A protein surface that mixes acidic side chains with exposed nonpolar ones poses a chemical problem: covering the greasy groups releases water favorably, while stripping water from the nearby charges costs energy. The site considered here, on the bacterial glycine cleavage system H protein, is such a surface. All structures and binding effects below come from computation, not from measurement.

The target sequence is: MHSEENCRFAKTHEWAHMEGDIATVGISNHAQEEISDIVFVDLPKVGQQVTAGQNCCVIESVKSASEIYAPVSGEVVEVNTALANDPALVNREPHGNGWLFKIKMSAPAEYENLMDLSAYKATLGK

The starting design, an 83-residue minibinder, is: SNPPYISERERERILRILRELRGMKHEVLRRLAKKWIRMVREVGDRGVLRDVFRAAREAFEKMEDEKARRNVVRKLEEVLRIL

The predicted pose of the binder on its target:
């Protein structure tokens, strides 16, 4: 399933994992470390249309609010309802059960424009 | 154990505590209090609310600003005593 190794990344630290025409979206391990202890995830609504780069989710931590941008365009078809009761799941398993939402992609070519893990890690080293 | 849904009296008591957090001079707490108020107005399930506020208390125990930490943790404990 989705893991750090099989995801693609936006420079704003969201990851996407494509299965068919559905992209699962979350935040990278680097992002959850920078955000700190997450206390609330303000998820998009199922049925919501998003454009790549659009702010569609907010993560609230003890330190700050972090805007989460859609890595690809499409329709939000699922949200991770487990985060209502357990927002720290994003901290514990950012690439696993801590996923945020799923997008049915309207423009799959956008997924190919995201960074692979190697390219993403290079941006963090700088 | 408590009923599965909060009463209207319990809801108003929780909302009063959250409004006090919203009034604090701390941007993170002001933003969170607004979201918690919206949630408490819409969610009646005691278990869901308890889990959210327990998780929040645990996270805020780690807050570096000692005065803000004591204030927010005390308020969250007040909410949890109602739940």
């Amino acid at each position: 399933m989705h893991s750090e190794e099989n995801c693609r990344f936006a420079k704003t630290h969201e990851w996407a994992h494509m299965e068919g025409d559905i992209a699962t979206v979350g935040i990278s391990n680097h992002a959850q470390e920078e955000i700190s202890d997450i206390v609330f995830v303000d998820l998009p609504k199922v049925g919501q249309q998003v454009t790549a780069g659009q702010n569609c989710c907010v993560i609230e931590s003890v330190k700050s609010a972090s805007e989460i941008y859609a890595p690809v365009s499409g329709e939000v078809v699922e949200v991770n309802t487990a985060l209502a009761n357990d927002p720290a799941l994003v901290n514990r398993e950012p690439h696993g059960n801590g996923w945020l939402f799923k997008i049915k992609m309207s423009a799959p070519a956008e997924y190919e424009n995201l960074m692979d893990l190697s390219a993403y890690k290079a941006t963090l080293g700088k | 154990s408590n009923p599965p849904y909060i009463s209207e009296r319990e809801r108003e008591r929780i909302l009063r505590i959250l409004r006090e957090l919203r009034g604090m001079k701390h941007e993170v707490l002001r933003r969170l209090a607004k979201k918690w108020i919206r949630m408490v107005r819409e969610v009646g399930d005691r278990g869901v609310l308890r889990d959210v506020f327990r998780a929040a208390r645990e996270a805020f125990e780690k807050m570096e600003d000692e005065k803000a930490r004591r204030n927010v943790v005390r308020k969250l404990e007040e909410v949890l005593r109602i739940l």

The binder's helix 2 carries Val28, Arg31, Leu32, Lys35, Trp36 and Arg38 toward the target strands around Phe40 and Glu60. Its helix 3 lies mainly against target loops, at Asp37, Val62, Asn85 and Pro87, the last two in short helical stretches. Every change is made in the binder, and each variant is compared with the parent sequence, meaning the best design up to that point.

Could K35F boost the binder's predicted affinity for the target? No, it likely reduces binding sharply. Binder Lys35 lies against target Phe40 and forms salt bridges with Asp42 and Glu60. Phenylalanine has no charge to offer either acid, which may be why the variant finds no reliable binding position.

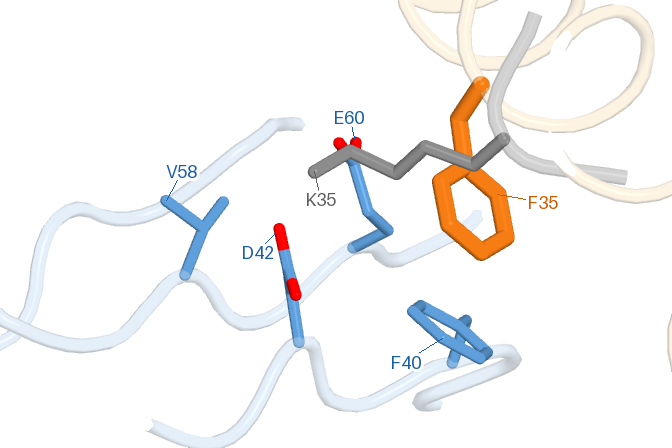
K35F is shown with the old side chain in gray, the new one in orange, and target Phe40, Asp42, Val58 and Glu60 in blue. Only one of the repeated predictions is pictured each time, with dashes for its possible hydrogen bonds; the text follows the consensus of the predictions, so the two can differ.

Does the R31H variant still hold onto the target as well as before? No, it is predicted to hold on far less well. Binder Arg31 pairs with target Glu60 and rests on Ala65. Histidine is shorter and mostly uncharged at neutral pH, so it probably cannot replace that salt bridge, and no dependable complex emerges.

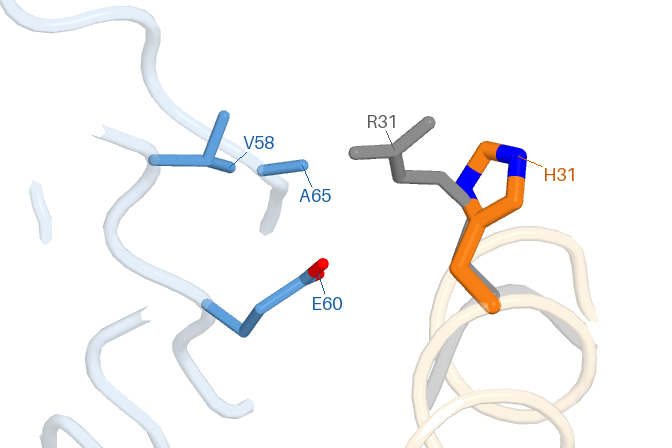
R31H is shown near target Val58, Glu60 and Ala65.

Does K35R leave the binder gripping better or worse than the parent sequence? Neither; predicted binding looks about equal. Arginine preserves the salt bridges to target Asp42 and Glu60 and the contact with Phe40, while adding packing against Asp42 and Val58. The extra contact brings no clear advantage, and the parent sequence keeps lysine.

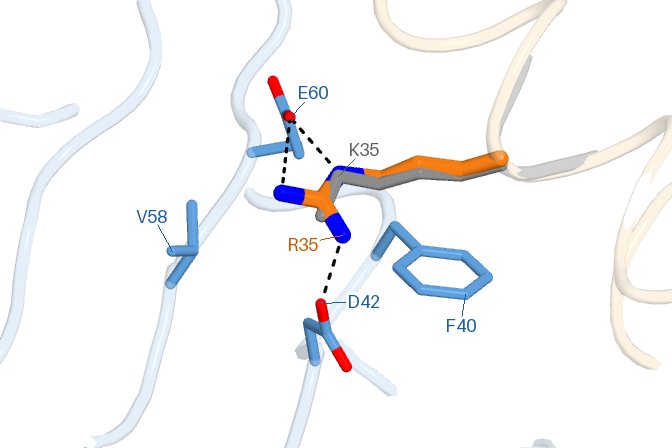
K35R appears beside target Phe40, Asp42, Val58 and Glu60.

Is binding to the target enhanced by the L32F variant? No, it is greatly diminished in the prediction. Binder Leu32 fits against target Val39 and Glu60, whereas the phenylalanine variant cannot be placed with any certainty. The larger, rigid ring may keep helix 2 from settling onto the strands.

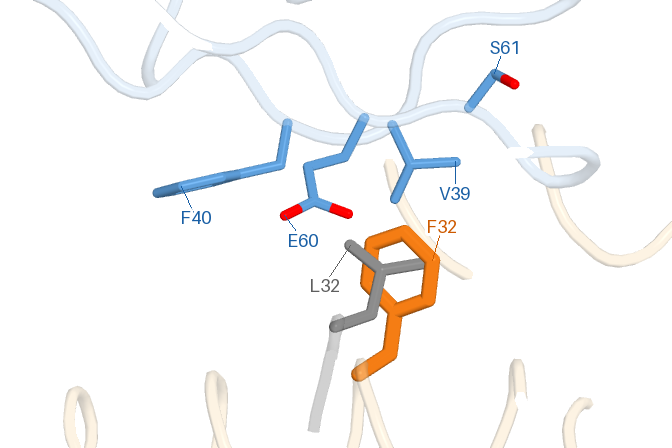
L32F is drawn with target Val39, Phe40, Glu60 and Ser61.

Is the L32Q variant going to bind the target worse? Yes, it is expected to bind much worse, with no well-defined bound arrangement. Glutamine is closer to leucine in size, but its polar amide is probably a poor partner for target Val39, whose side chain offers no hydrogen bonds.

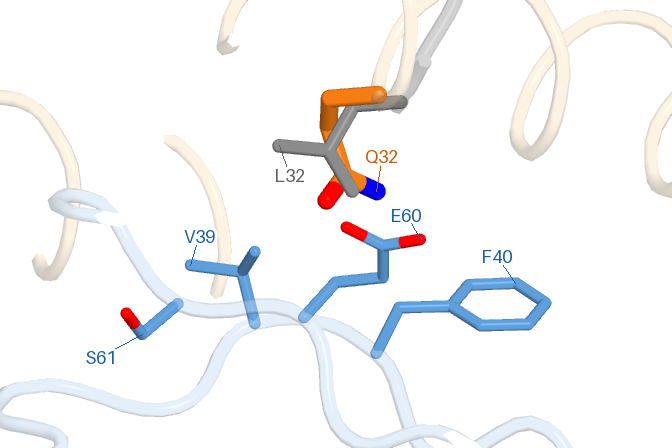
L32Q is overlaid on the parent's pose, near target Val39, Phe40, Glu60 and Ser61.

Could V48F strengthen the binder's grip on the target? Yes, it gives a large boost in predicted binding. Binder Val48, on helix 3, only grazes target Asn85, while phenylalanine packs against both Ala84 and Asn85. Binder Val52 also gains contact with that asparagine. The ring seems to span a gap that valine leaves open, and V48F enters the parent sequence.

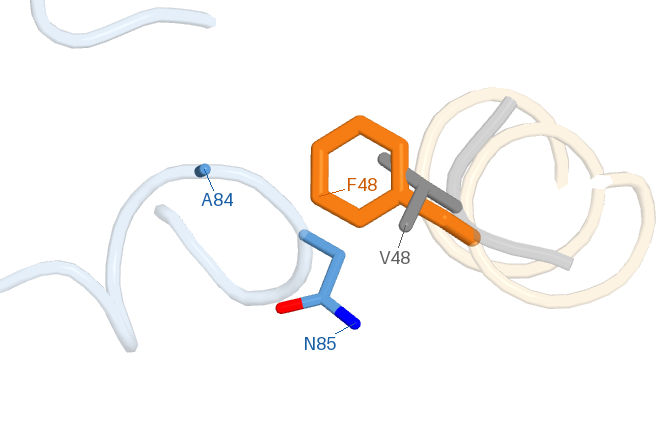
V48F is shown next to target Ala84 and Asn85.

Does the M63R variant hold onto the target as well as its parent? No, its computed hold is far weaker. Binder Met63 sits in a loop and brushes target Val62, and with arginine there the binding geometry becomes uncertain. A charge may be unwelcome beside valine, though so light a contact does not explain so large a loss.

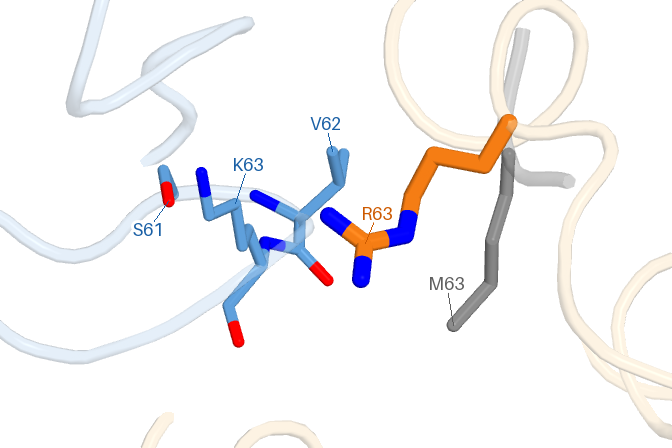
M63R is overlaid on the parent's pose, beside target Ser61, Val62 and Lys63.

Does R31L leave the binder's hold on the target stronger or weaker than the parent's? Much weaker, by prediction. Binder Arg31 packs against target Glu60 and Ala65 and pairs with the glutamate's charge, but leucine maintains no consistent contact with the target. Although leucine suits a helix, it appears to lack both the reach and the charge useful here.

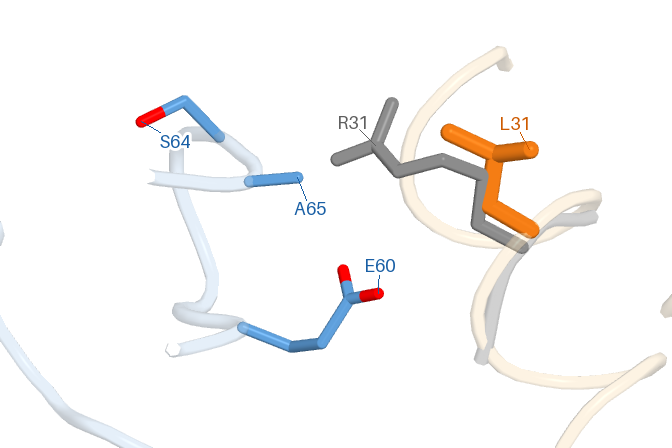
R31L appears with target Glu60, Ser64 and Ala65.

Is binding enhanced by the A56Y variant? No, modelled binding is severely diminished. Binder Ala56, on helix 3, makes only faint contact with target Val39, and the tyrosine variant has no convincing docked position. The ring probably crowds the interface, so a faint contact need not mean spare room.

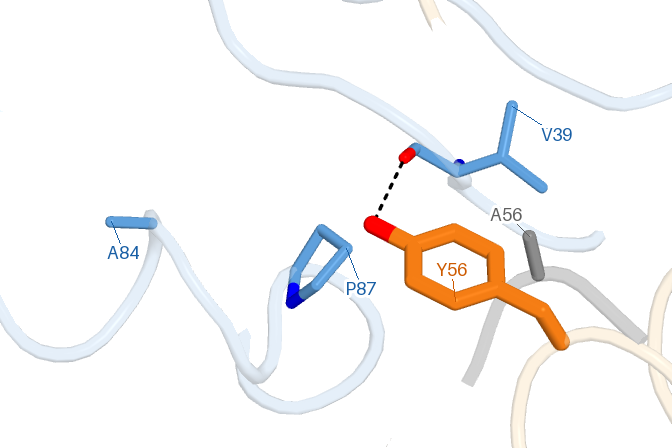
A56Y is drawn near target Val39, Ala84 and Pro87.

Is the A59M variant going to bind worse? Yes, far worse in the prediction. Binder Ala59, a turn further along helix 3, lightly meets target Asp37, Val39 and Val62. Methionine leaves the complex unresolved, plausibly because the space among those residues fits little more than a methyl group.

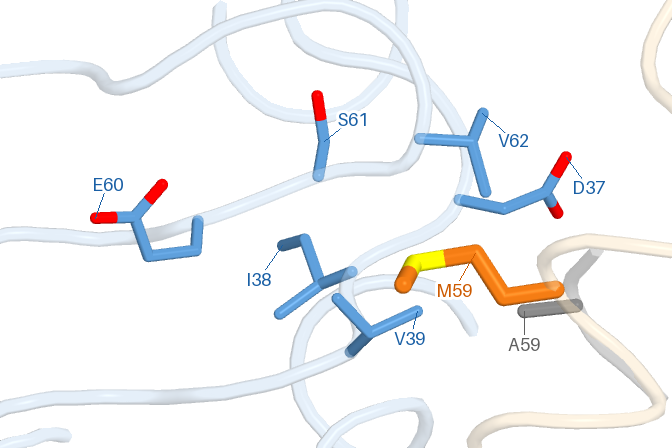
A59M is overlaid on the parent's pose, among target residues including Asp37, Val39 and Val62.

Could L32V boost the binder's predicted affinity? Yes, it likely does. In the parent sequence, Leu32 contacts target Val39, Phe40 and Glu60, and valine retains Val39 and Glu60 while giving up Phe40. Together with the phenylalanine and glutamine results, this suggests a tight space best filled by a compact nonpolar group. L32V is carried forward alongside V48F.

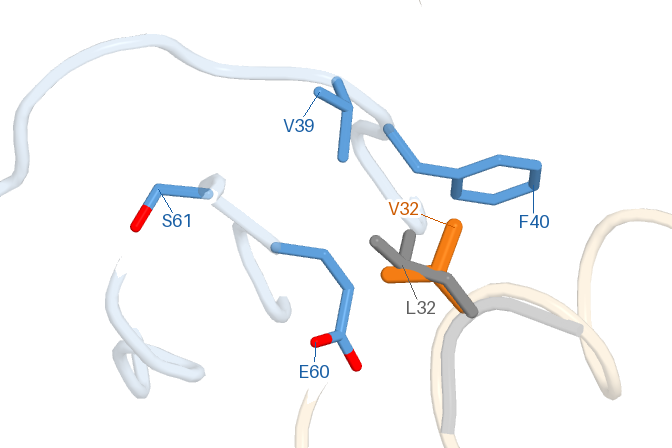
L32V is shown with target Val39, Phe40, Glu60 and Ser61.

Does the K35Y variant still hold on as well as before? No, it is expected to hold on less well. Tyrosine lies against target Phe40, Asp42 and Glu60 but forfeits lysine's salt bridges. Elsewhere, binder Trp36 loses target Phe40, while binder Lys62 gains packing against target Asp37. The new packing apparently cannot repay the lost charge pairing.

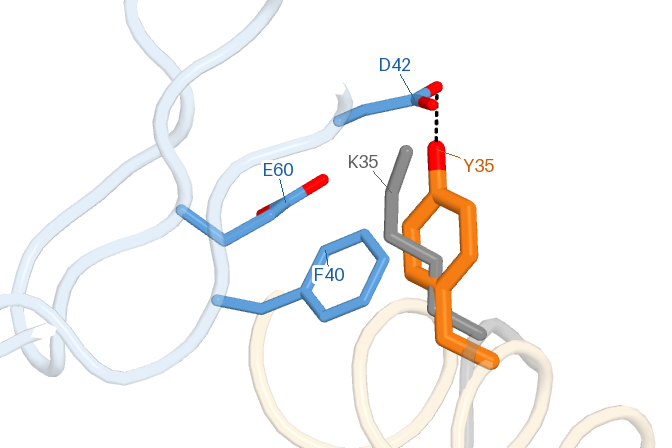
K35Y appears beside target Phe40, Asp42 and Glu60.

Does K35T leave the binder gripping better or worse than the parent sequence? Far worse, as computed. Threonine still touches target Phe40 and hydrogen-bonds to Glu60, but lysine's salt bridges vanish. Binder Arg31 also loses its bridge to target Glu60, and binder Val32 and Trp36 lose target Val39 and Phe40, respectively. The short, branched residue may unsettle this whole stretch of helix 2.

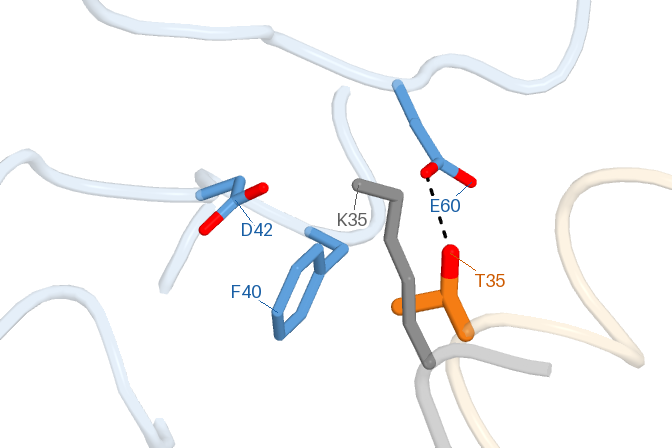
K35T is drawn with target Phe40, Asp42 and Glu60.

Is binding to the target enhanced by R31M? No, it is predicted to be diminished. Methionine only skims target Glu60, without arginine's salt bridge or its contact with Ala65. A long, flexible chain alone seems insufficient, which points to the charged tip as an important part of binder Arg31.

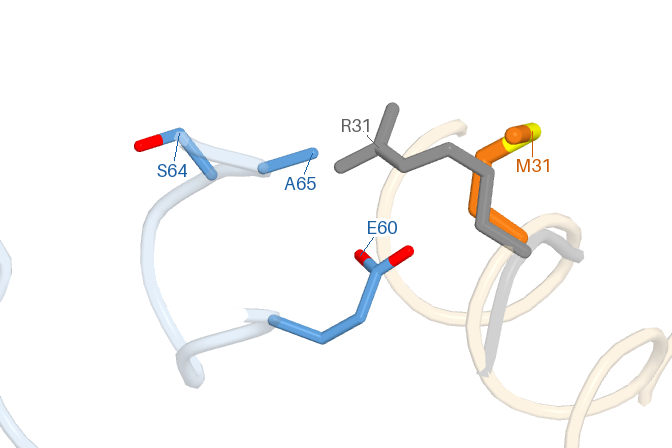
R31M is shown near target Glu60, Ser64 and Ala65.

Is the A55N variant going to bind the target worse? No, it is expected to bind better. Binder Ala55, on helix 3, scarcely reaches target Asn85 and Pro87, whereas asparagine rests against Pro87. A modestly larger, neutral polar group may suit this partly polar patch. A55N joins the parent sequence.

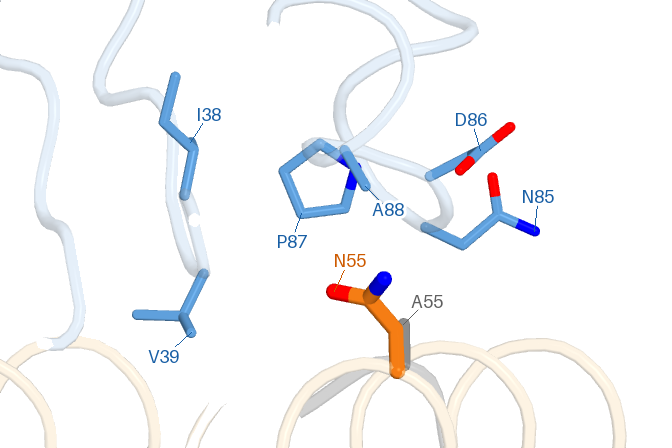
A55N appears among target residues including Asn85, Asp86 and Pro87.

Could N55E boost binding to the target? No, predicted binding falls steeply. Binder Asn55 leans on target Pro87, but the glutamate variant yields no trustworthy complex. Its longer side chain may fit poorly, or its negative charge may be repelled by nearby target Asp86.

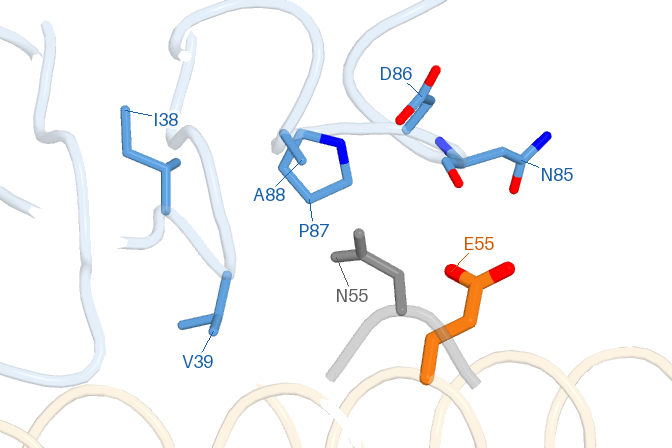
N55E is drawn among target residues including Asn85, Asp86 and Pro87.

On the present parent sequence, does the K35R variant hold onto the target as well as before? Yes, and even better, according to the prediction. Arginine keeps the salt bridges to target Asp42 and Glu60, and packs against Phe40 and Asp42 where lysine packs against Phe40 and Glu60. The same change is neutral in the starting design, so its value seems to depend on the other changes, though the contacts do not reveal how. K35R is carried forward.

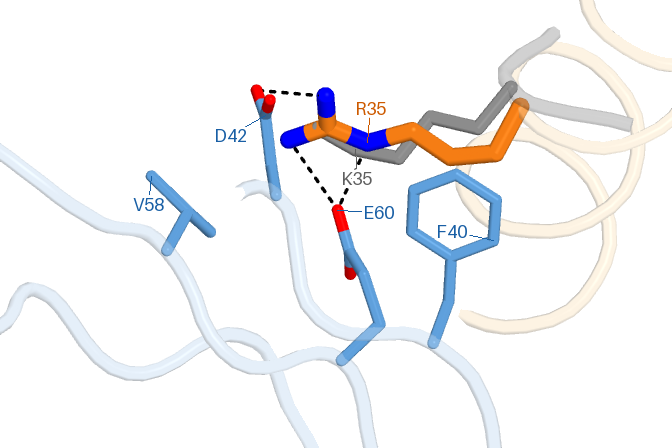
K35R is shown with target Phe40, Asp42, Val58 and Glu60.

Does N55S leave the binder holding the target more or less tightly? Neither; computed binding looks about equal. In this parent sequence, Asn55 hydrogen-bonds to the backbone of target Asn85, while serine makes only glancing contact with Pro87 and Ala88. That particular bond therefore seems dispensable, with either small polar residue acceptable. Asparagine stays.

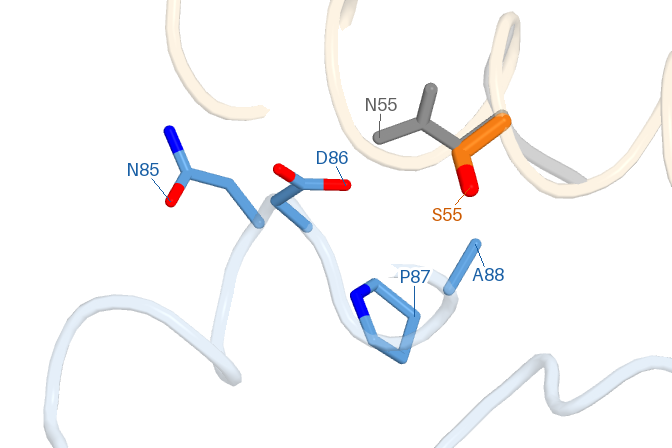
N55S appears near target Asn85, Asp86, Pro87 and Ala88.

Is binding enhanced by the R35L variant? No, modelled binding is greatly diminished. Leucine contacts target Phe40 and Glu60 but cannot reproduce arginine's salt bridges to Asp42 and Glu60. Binder Arg38 picks up a bridge to target Asp42, apparently too little to replace a positive charge positioned to meet both acids.

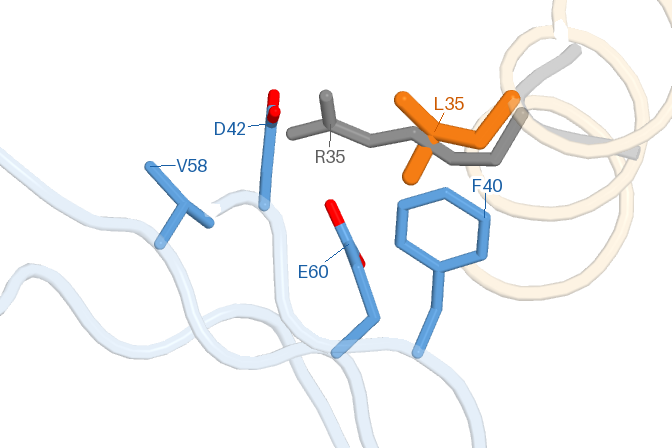
R35L is drawn beside target Phe40, Asp42, Val58 and Glu60.

The best design overall is L32V+K35R+V48F+A55N, which is predicted to bind far better than the starting design and has a confidently modelled interface.

Its sequence is: SNPPYISERERERILRILRELRGMKHEVLRRVAKRWIRMVREVGDRGFLRDVFRNAREAFEKMEDEKARRNVVRKLEEVLRIL

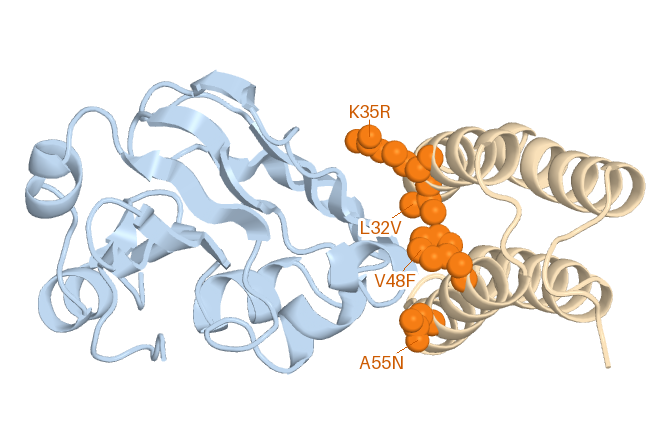
The whole final complex shows the target in pale blue and the binder in pale orange, with the side chains changed by L32V+K35R+V48F+A55N as orange spheres.

Against this target, the predictions favor long, positively charged side chains on helix 2, facing the acidic strands. Binder Arg31 pairs with target Glu60, and binder position 35 bridges target Asp42 and Glu60 while covering Phe40. Arginine matches or beats lysine at 35, and every uncharged replacement tried at either position loses ground. Between them, binder position 32 does best with a compact nonpolar residue, valine, against target Val39.

On helix 3, the predictions favor phenylalanine at binder position 48, reaching target Ala84 and Asn85, and a small neutral polar residue, asparagine or serine, at 55. The final model also places binder Asp51 and Val52 on target Asn85, binder Val28 and Phe60 around target Val62, and binder Lys62 in a salt bridge with target Asp37, although no variant tests those positions. The choices to avoid in the binder are losing the charge at 31 or 35, a large ring or polar amide at 32, glutamate at 55, bulky replacements for the alanines at 56 and 59, and arginine at 63.